Interviewer: A leucine on a strand of our target, an anti-sigma factor antagonist, lies against two side chains of the starting nanobody.

The target sequence is: MNMNKNEKFTATTQVENGTCTVYLRGELDLSVAQDFRQVMEPLAVNEKQDLVMNLKDLKYIDSTGIGILLSILKTRHGMAAGFLVTEVPDQIQKLFDMTGIAKFFAAQENTQ

The starting binder is: EVQLVESGGGLVQAGGSLRLFCAASGFTSSTPPMSWLRQAPGKRREWVALIYGNGRTFYADSVKDRFTISRDNAKNTVSLQMNSLKPEDTAIYFCARKATDSPVVLANYFDYWGQGTQVTVSS

What evidence do we have?

Designer: Every structure and outcome here is a computed prediction, with no binding measured. Numbering runs sequentially along each chain, without an antibody scheme. Each candidate is compared with its parent, the best design so far.

Interviewer: In the binder's CDR3, Pro103 grazes target Phe83, Val104 meets target Phe105, Tyr109 meets target Ala106, and Asp111 has no stable partner. How do threonine in place of Pro103, tyrosine in place of Val104, glutamine in place of Tyr109 and threonine in place of Asp111 alter recognition?

Designer: Predicted recognition worsens. No reliable pose emerges, and the four mutations cannot be separated.

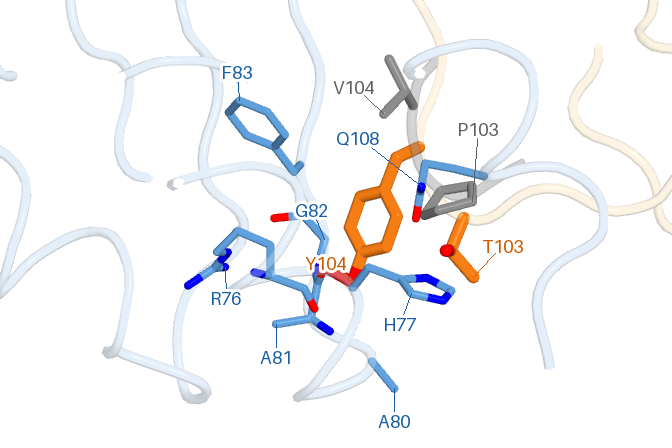
Tyrosine in place of Val104 and threonine in place of Pro103 near target Arg76, His77 and Phe83, with old side chains gray, new ones orange and target residues blue. Dashes in these pictures mark polar contacts in a single prediction; the description keeps to bonds found in a majority of the models.

Interviewer: Arg56, in CDR2, makes a salt bridge to target Asp50 and a hydrogen bond to target Thr19. Lys98 has no stable contact, while Pro103 and Val105 brush the target strand from Phe83 to Val85. Is alanine in place of Arg56, with phenylalanine in place of Lys98, threonine in place of Pro103 and isoleucine in place of Val105, deleterious?

Designer: Yes, severely so in the prediction, and the binder's placement becomes uncertain. Losing the salt bridge is one possible cause.

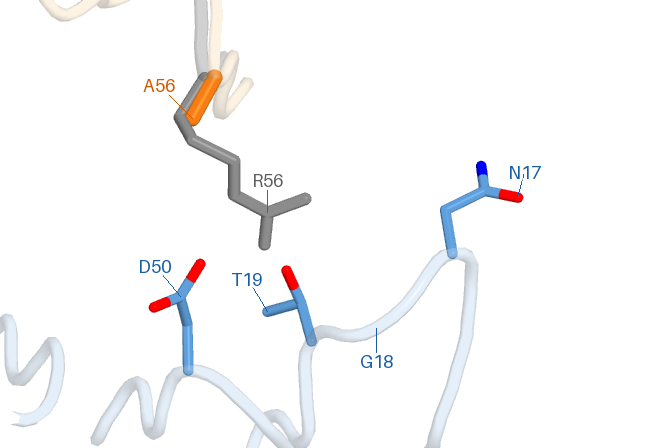
Alanine in place of Arg56, overlaid on the parent's pose near target Thr19 and Asp50.

Interviewer: Ala99, in CDR3, makes no lasting target contact. Would threonine in its place compromise the binder's hold?

Designer: Yes, the modelled hold weakens, with no dependable pose. The contacts don't explain why.

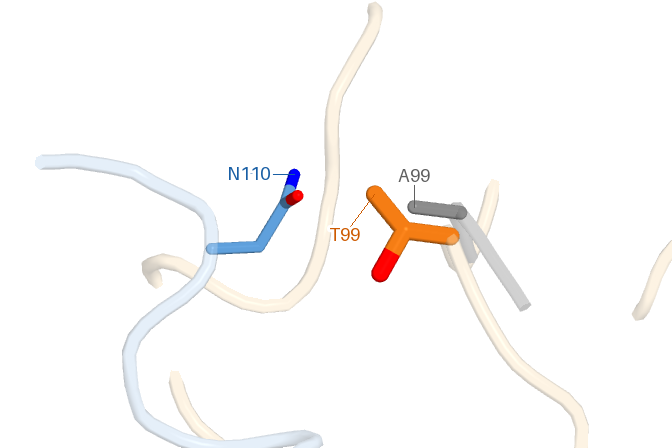
Threonine in place of Ala99, overlaid on the parent's pose near target Asn110.

Interviewer: Phe58, in CDR2, rests on target Asp50, Val52 and Leu84. Arg56 pairs with that aspartate, Tyr109 meets target Ala106, and Ser102 lacks a partner. Characterise the outcome of phenylalanine in place of Arg56, isoleucine in place of Phe58, methionine in place of Ser102 and histidine in place of Tyr109.

Designer: Greatly impaired predicted binding, without a trustworthy pose. Three contacting residues change together, so none can be singled out.

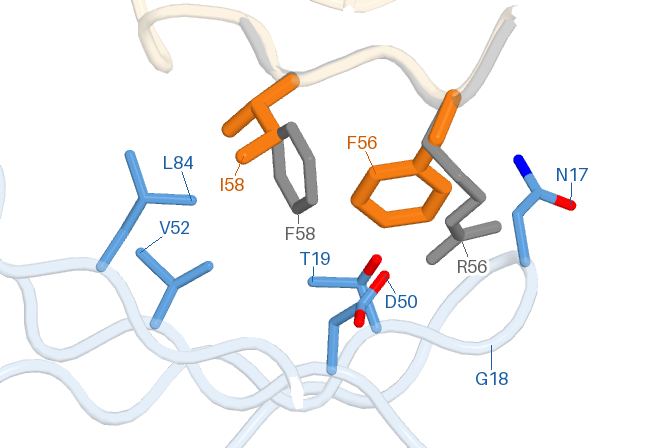
Isoleucine in place of Phe58 and phenylalanine in place of Arg56, overlaid on the parent's pose near target Asp50, Val52 and Leu84.

Interviewer: Lys98, in CDR3, has no steady partner on the target. Should I expect tyrosine in its place to boost binding?

Designer: Yes, a boost is predicted, and this becomes the parent. The tyrosine finds no partner either, but the pose shifts. Pro103 now lies against target Ala80 and Ala81 and makes a backbone hydrogen bond to target Phe83, while Leu106 leaves target Val88. The benefit seems indirect, perhaps through loop shape.

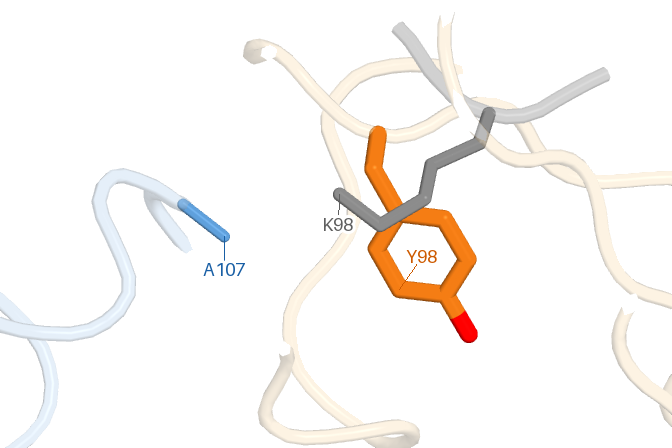
Tyrosine in place of Lys98, with target Ala107.

Interviewer: Phe58 now covers target Thr19, Asp50, Val52 and Leu84. Does serine in its place tend to improve or spoil binding?

Designer: It is predicted to spoil it badly, leaving the pose unresolved. Small, polar serine probably cannot cover that partly hydrophobic patch.

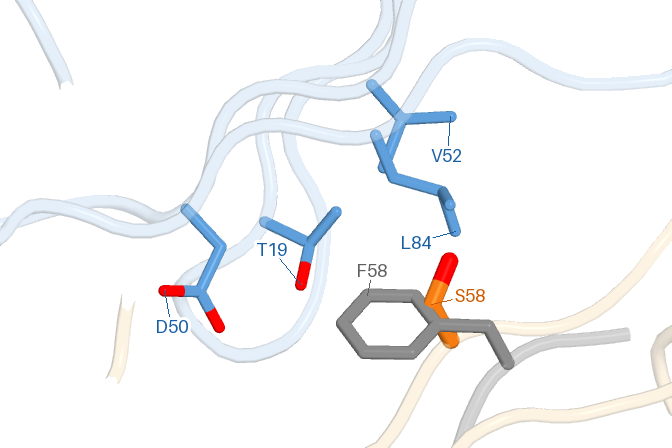
Serine in place of Phe58, with target Thr19, Asp50, Val52 and Leu84.

Interviewer: Arg56 still engages target Thr19 and Asp50. How does leucine in its place alter recognition?

Designer: Computed recognition worsens sharply, and no convincing complex forms. Leucine offers neither a charge nor a side-chain hydrogen bond, which likely accounts for it.

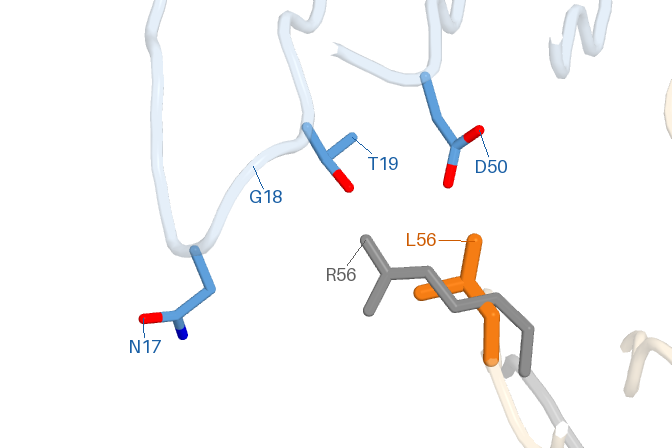
Leucine in place of Arg56, with target Thr19 and Asp50.

Interviewer: Val105, in CDR3, makes backbone hydrogen bonds to target Phe83 and Val85 and leans on target Leu84. Is asparagine in its place deleterious?

Designer: Yes, strongly deleterious in the model, with no settled pose. Those bonds resemble strand pairing, which beta-branched valine generally supports much better than asparagine.

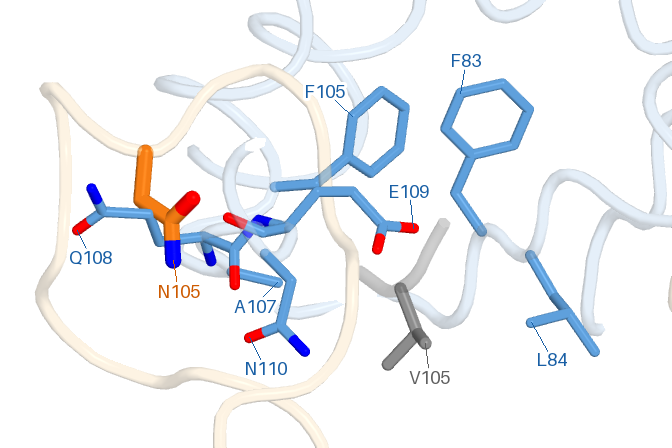
Asparagine in place of Val105, overlaid on the parent's pose near target Phe83 and Leu84.

Interviewer: Would asparagine in place of Arg56, the partner of target Thr19 and Asp50, compromise the hold?

Designer: Yes, the expected hold is far weaker, and the pose is uncertain. Polarity alone seems insufficient, since asparagine lacks arginine's reach and charge.

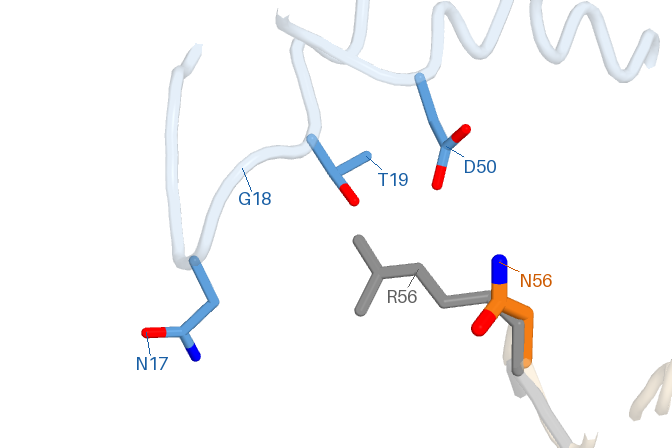
Asparagine in place of Arg56, overlaid on the parent's pose near target Thr19 and Asp50.

Interviewer: Leu106 nestles among target Val85, Phe96 and Phe105. Tyr109 hydrogen-bonds to target Gln93 and Asp97, Arg56 keeps its salt bridge, and Ala99 has no partner. Characterise the outcome of methionine in place of Arg56, phenylalanine in place of Ala99, tryptophan in place of Leu106 and asparagine in place of Tyr109.

Designer: Heavily impaired predicted binding, with no reliable placement. Tryptophan may crowd the hydrophobic pocket, though losing the arginine could suffice.

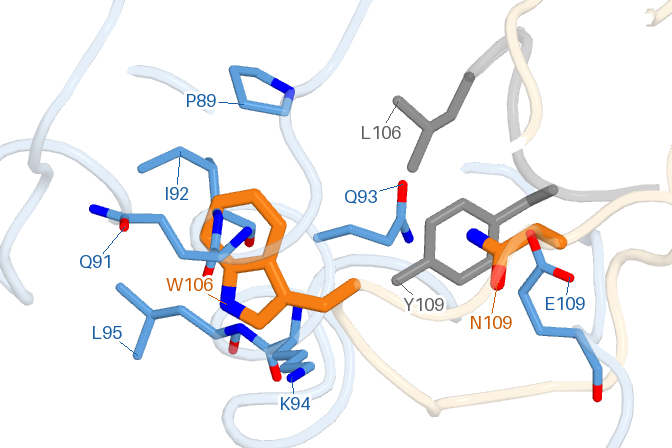
Tryptophan in place of Leu106 and asparagine in place of Tyr109, overlaid on the parent's pose near target Ile92, Gln93 and Leu95.

Interviewer: Asp111, late in CDR3, makes no lasting contact. Should I expect proline in its place to boost binding?

Designer: Yes, the model favors it, and it is carried forward. Pro111 meets target Glu109. Leu50 gains contact with target Leu84, Pro103 with target His77, and Ser102 hydrogen-bonds to target Gln108. Trp47 and Val104 lose target Glu87 and Leu73, respectively. Proline may stiffen the loop, and removing an acid near a glutamate may ease repulsion.

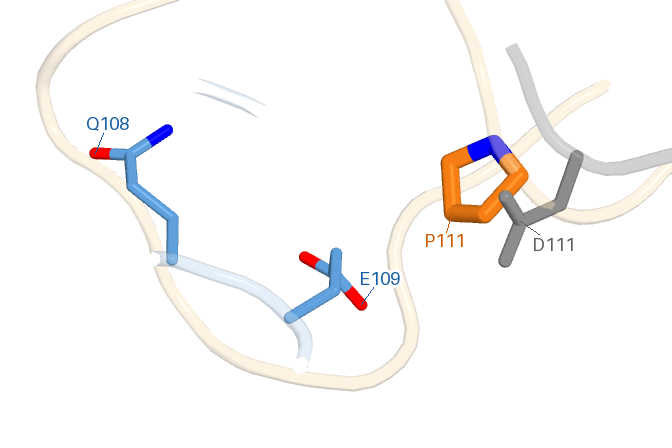
Proline in place of Asp111, with target Gln108 and Glu109.

Interviewer: Ala107 bonds to the backbone of target Val85 and touches target Thr86. Phe58 covers its patch, while Tyr98 and Asn108 only skim the target. Do leucine in place of Phe58, valine in place of Tyr98, tyrosine in place of Ala107 and serine in place of Asn108 improve or spoil binding?

Designer: They spoil predicted binding severely, and no clear pose remains. Lost aromatic coverage or crowding beside the strand could contribute.

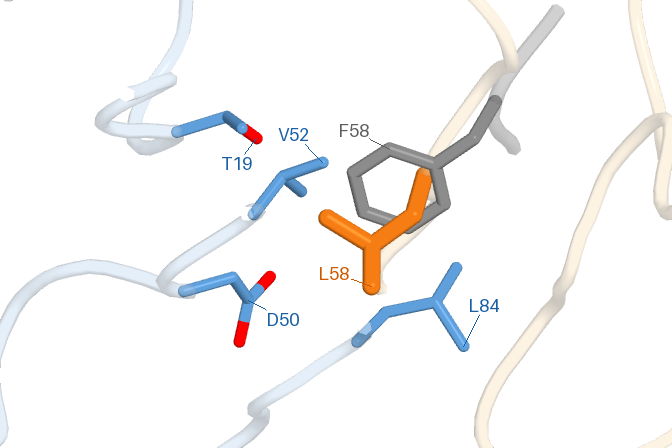
Leucine in place of Phe58, with target Thr19, Asp50, Val52 and Leu84.

Interviewer: How does tyrosine in place of Arg56, still bonded to target Thr19 and Asp50, alter recognition?

Designer: Modelled recognition becomes much worse. Tyrosine only grazes target Asp50, Phe58 loses target Thr19 and Asp50, and Ser102 loses its hydrogen bond. New contacts from Arg44 to target Lys94 and Leu106 to target Ala102 apparently cannot replace the charge pair.

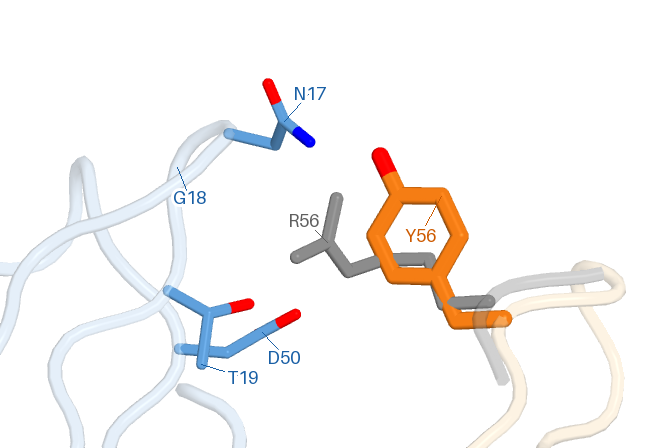
Tyrosine in place of Arg56, with target Thr19 and Asp50.

Interviewer: Asn54 in CDR2 and Asp101 in CDR3 lack steady contacts. Tyr98 skims target Phe105, Gln108 and Glu109, and Ala107 lies along target Val85 and Thr86. Are aspartate in place of Asn54, glutamate in place of Tyr98, serine in place of Asp101 and valine in place of Ala107 deleterious?

Designer: No, together they are predicted to be advantageous, and all four enter the parent. Only Val107 steadily touches the target, keeping alanine's contacts. Trp47 regains target Glu87, Tyr52 reaches target Leu84, and Asp61 hydrogen-bonds to target Tyr23. Arg56 and Ser102 lose their hydrogen bonds, and Pro103 leaves target His77. Valine may favor strand pairing, but its contribution is not isolated.

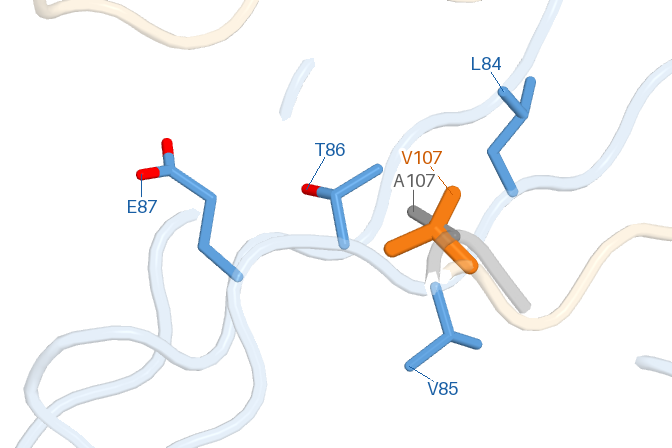
Valine in place of Ala107, with target Leu84, Val85, Thr86 and Glu87.

Interviewer: Val105 pairs with the backbone of target Phe83 and Val85. Would leucine in its place compromise the hold?

Designer: Yes, the predicted hold weakens. The backbone bonds survive, so contacts don't explain it. Like asparagine, leucine lacks beta branching, which may matter here. Isoleucine has it, but appears only alongside other mutations, including loss of Arg56.

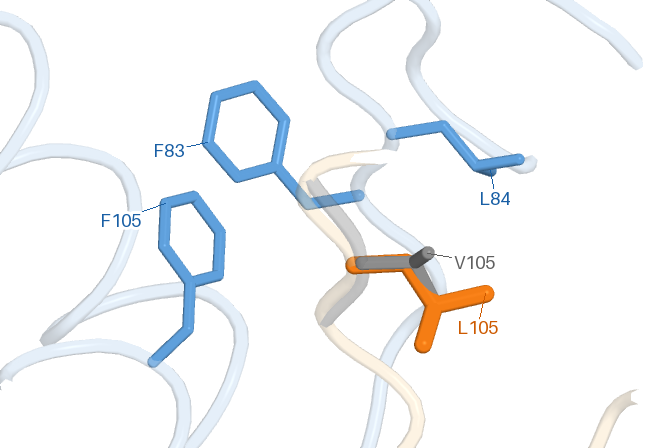
Leucine in place of Val105, with target Phe83, Leu84 and Phe105.

Interviewer: Phe58 spans target Thr19, Asp50, Val52 and Leu84. Characterise the outcome of leucine in its place, on its own.

Designer: Greatly impaired binding in the model. Leucine misses target Asp50, Tyr52 leaves target Leu84, and Asp61 loses its salt bridge to target Lys56. Trp47 and Val105 pick up target Leu84, and Pro103 target Gly82, without making up the loss. Taken with serine, this suggests the broad, flat ring matters beyond simple hydrophobicity.

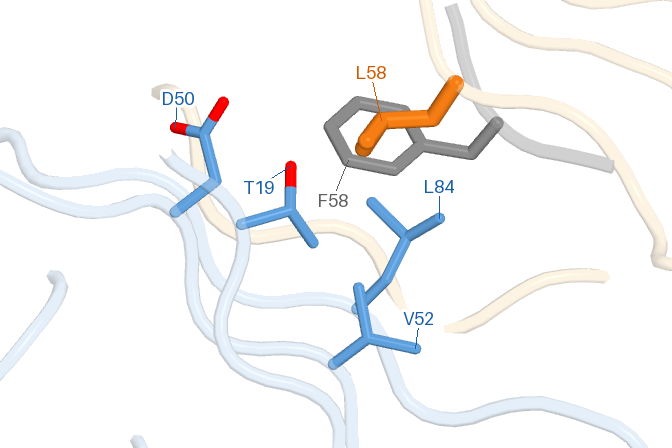
Leucine in place of Phe58, with target Thr19, Asp50, Val52 and Leu84.

Interviewer: Leu50 and Tyr52, in CDR2, both press on target Leu84. Ser102 brushes target His77, and Ala99 has no partner. Should I expect a boost from lysine in place of Leu50, aspartate in place of Tyr52, leucine in place of Ala99 and arginine in place of Ser102?

Designer: No, expect a steep decline, with no credible pose. Charges probably suit that hydrophobic leucine poorly, although the other mutations may contribute.

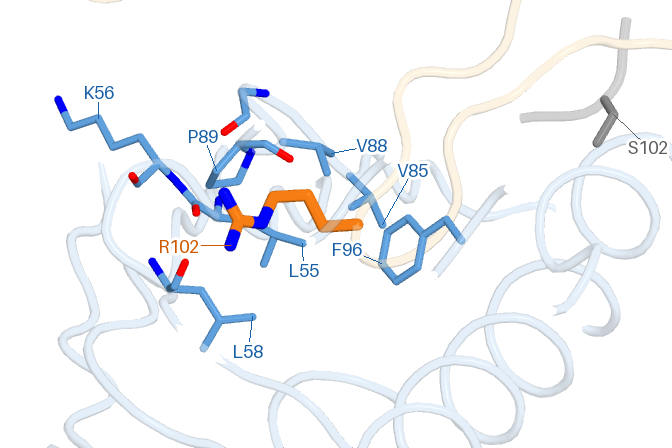
Arginine in place of Ser102, overlaid on the parent's pose near target Lys56, Glu87 and Val88.

Interviewer: Leu106 sits among target Val85, Phe96, Ala102 and Phe105, and Pro103 against target Ala80, Ala81 and Phe83. Asn108 grazes target Gln93, and Arg97 lacks a partner. Do tyrosine in place of Arg97, leucine in place of Pro103, lysine in place of Leu106 and isoleucine in place of Asn108 improve or spoil binding?

Designer: They spoil computed binding badly, leaving the placement unresolved. Burying lysine in a hydrophobic pocket is a plausible cost, but it is not tested alone.

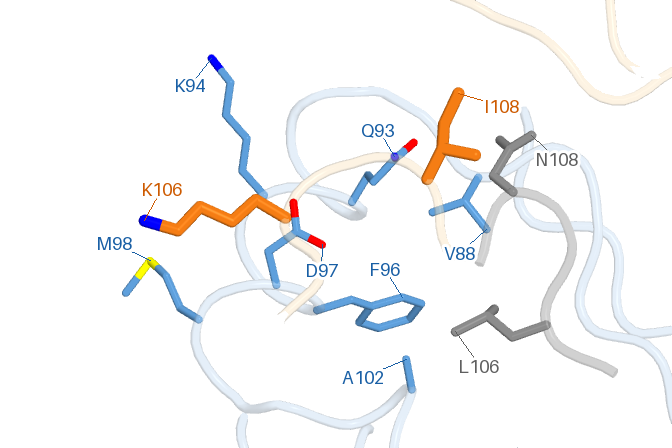
Lysine in place of Leu106 and isoleucine in place of Asn108, overlaid on the parent's pose near target Gln93, Phe96 and Ala102.

Interviewer: Which design comes out best?

Designer: The one with aspartate in place of Asn54, glutamate in place of Lys98, serine in place of Asp101, valine in place of Ala107 and proline in place of Asp111. It is predicted to bind far better than the start, with a confidently modelled interface.

Its sequence is: EVQLVESGGGLVQAGGSLRLFCAASGFTSSTPPMSWLRQAPGKRREWVALIYGDGRTFYADSVKDRFTISRDNAKNTVSLQMNSLKPEDTAIYFCAREATSSPVVLVNYFPYWGQGTQVTVSS

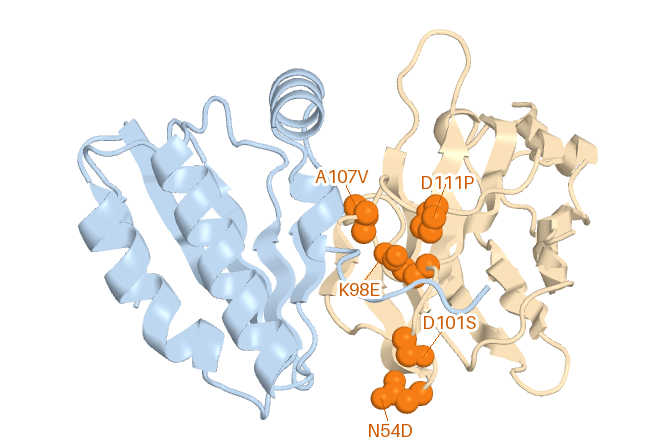
The whole final complex, with the target pale blue, the binder pale orange and side chains that differ from the start as orange spheres.

Interviewer: What does this target want from a binder?

Designer: The predictions favor a CDR3 that pairs with the backbone of target Phe83 and Val85 through Pro103, Val105 and Val107, with valine preferred over leucine or asparagine at 105. Hydrophobic Val104 and Leu106 meet the target's phenylalanines, and Tyr109 hydrogen-bonds to target Asp97.

In CDR2, they favor long, positive Arg56 for target Asp50, aromatic Phe58 across the neighboring patch, and Leu50 and Tyr52 against target Leu84. Framework Asp61 and Lys64 add salt bridges to target Lys56 and Glu16.

They argue against neutralising Arg56, shrinking Phe58 and, less certainly, placing charges against the hydrophobic patches. The predicted gains keep those anchors and mostly change residues with little direct contact, though Ala99 shows that such positions can be sensitive too.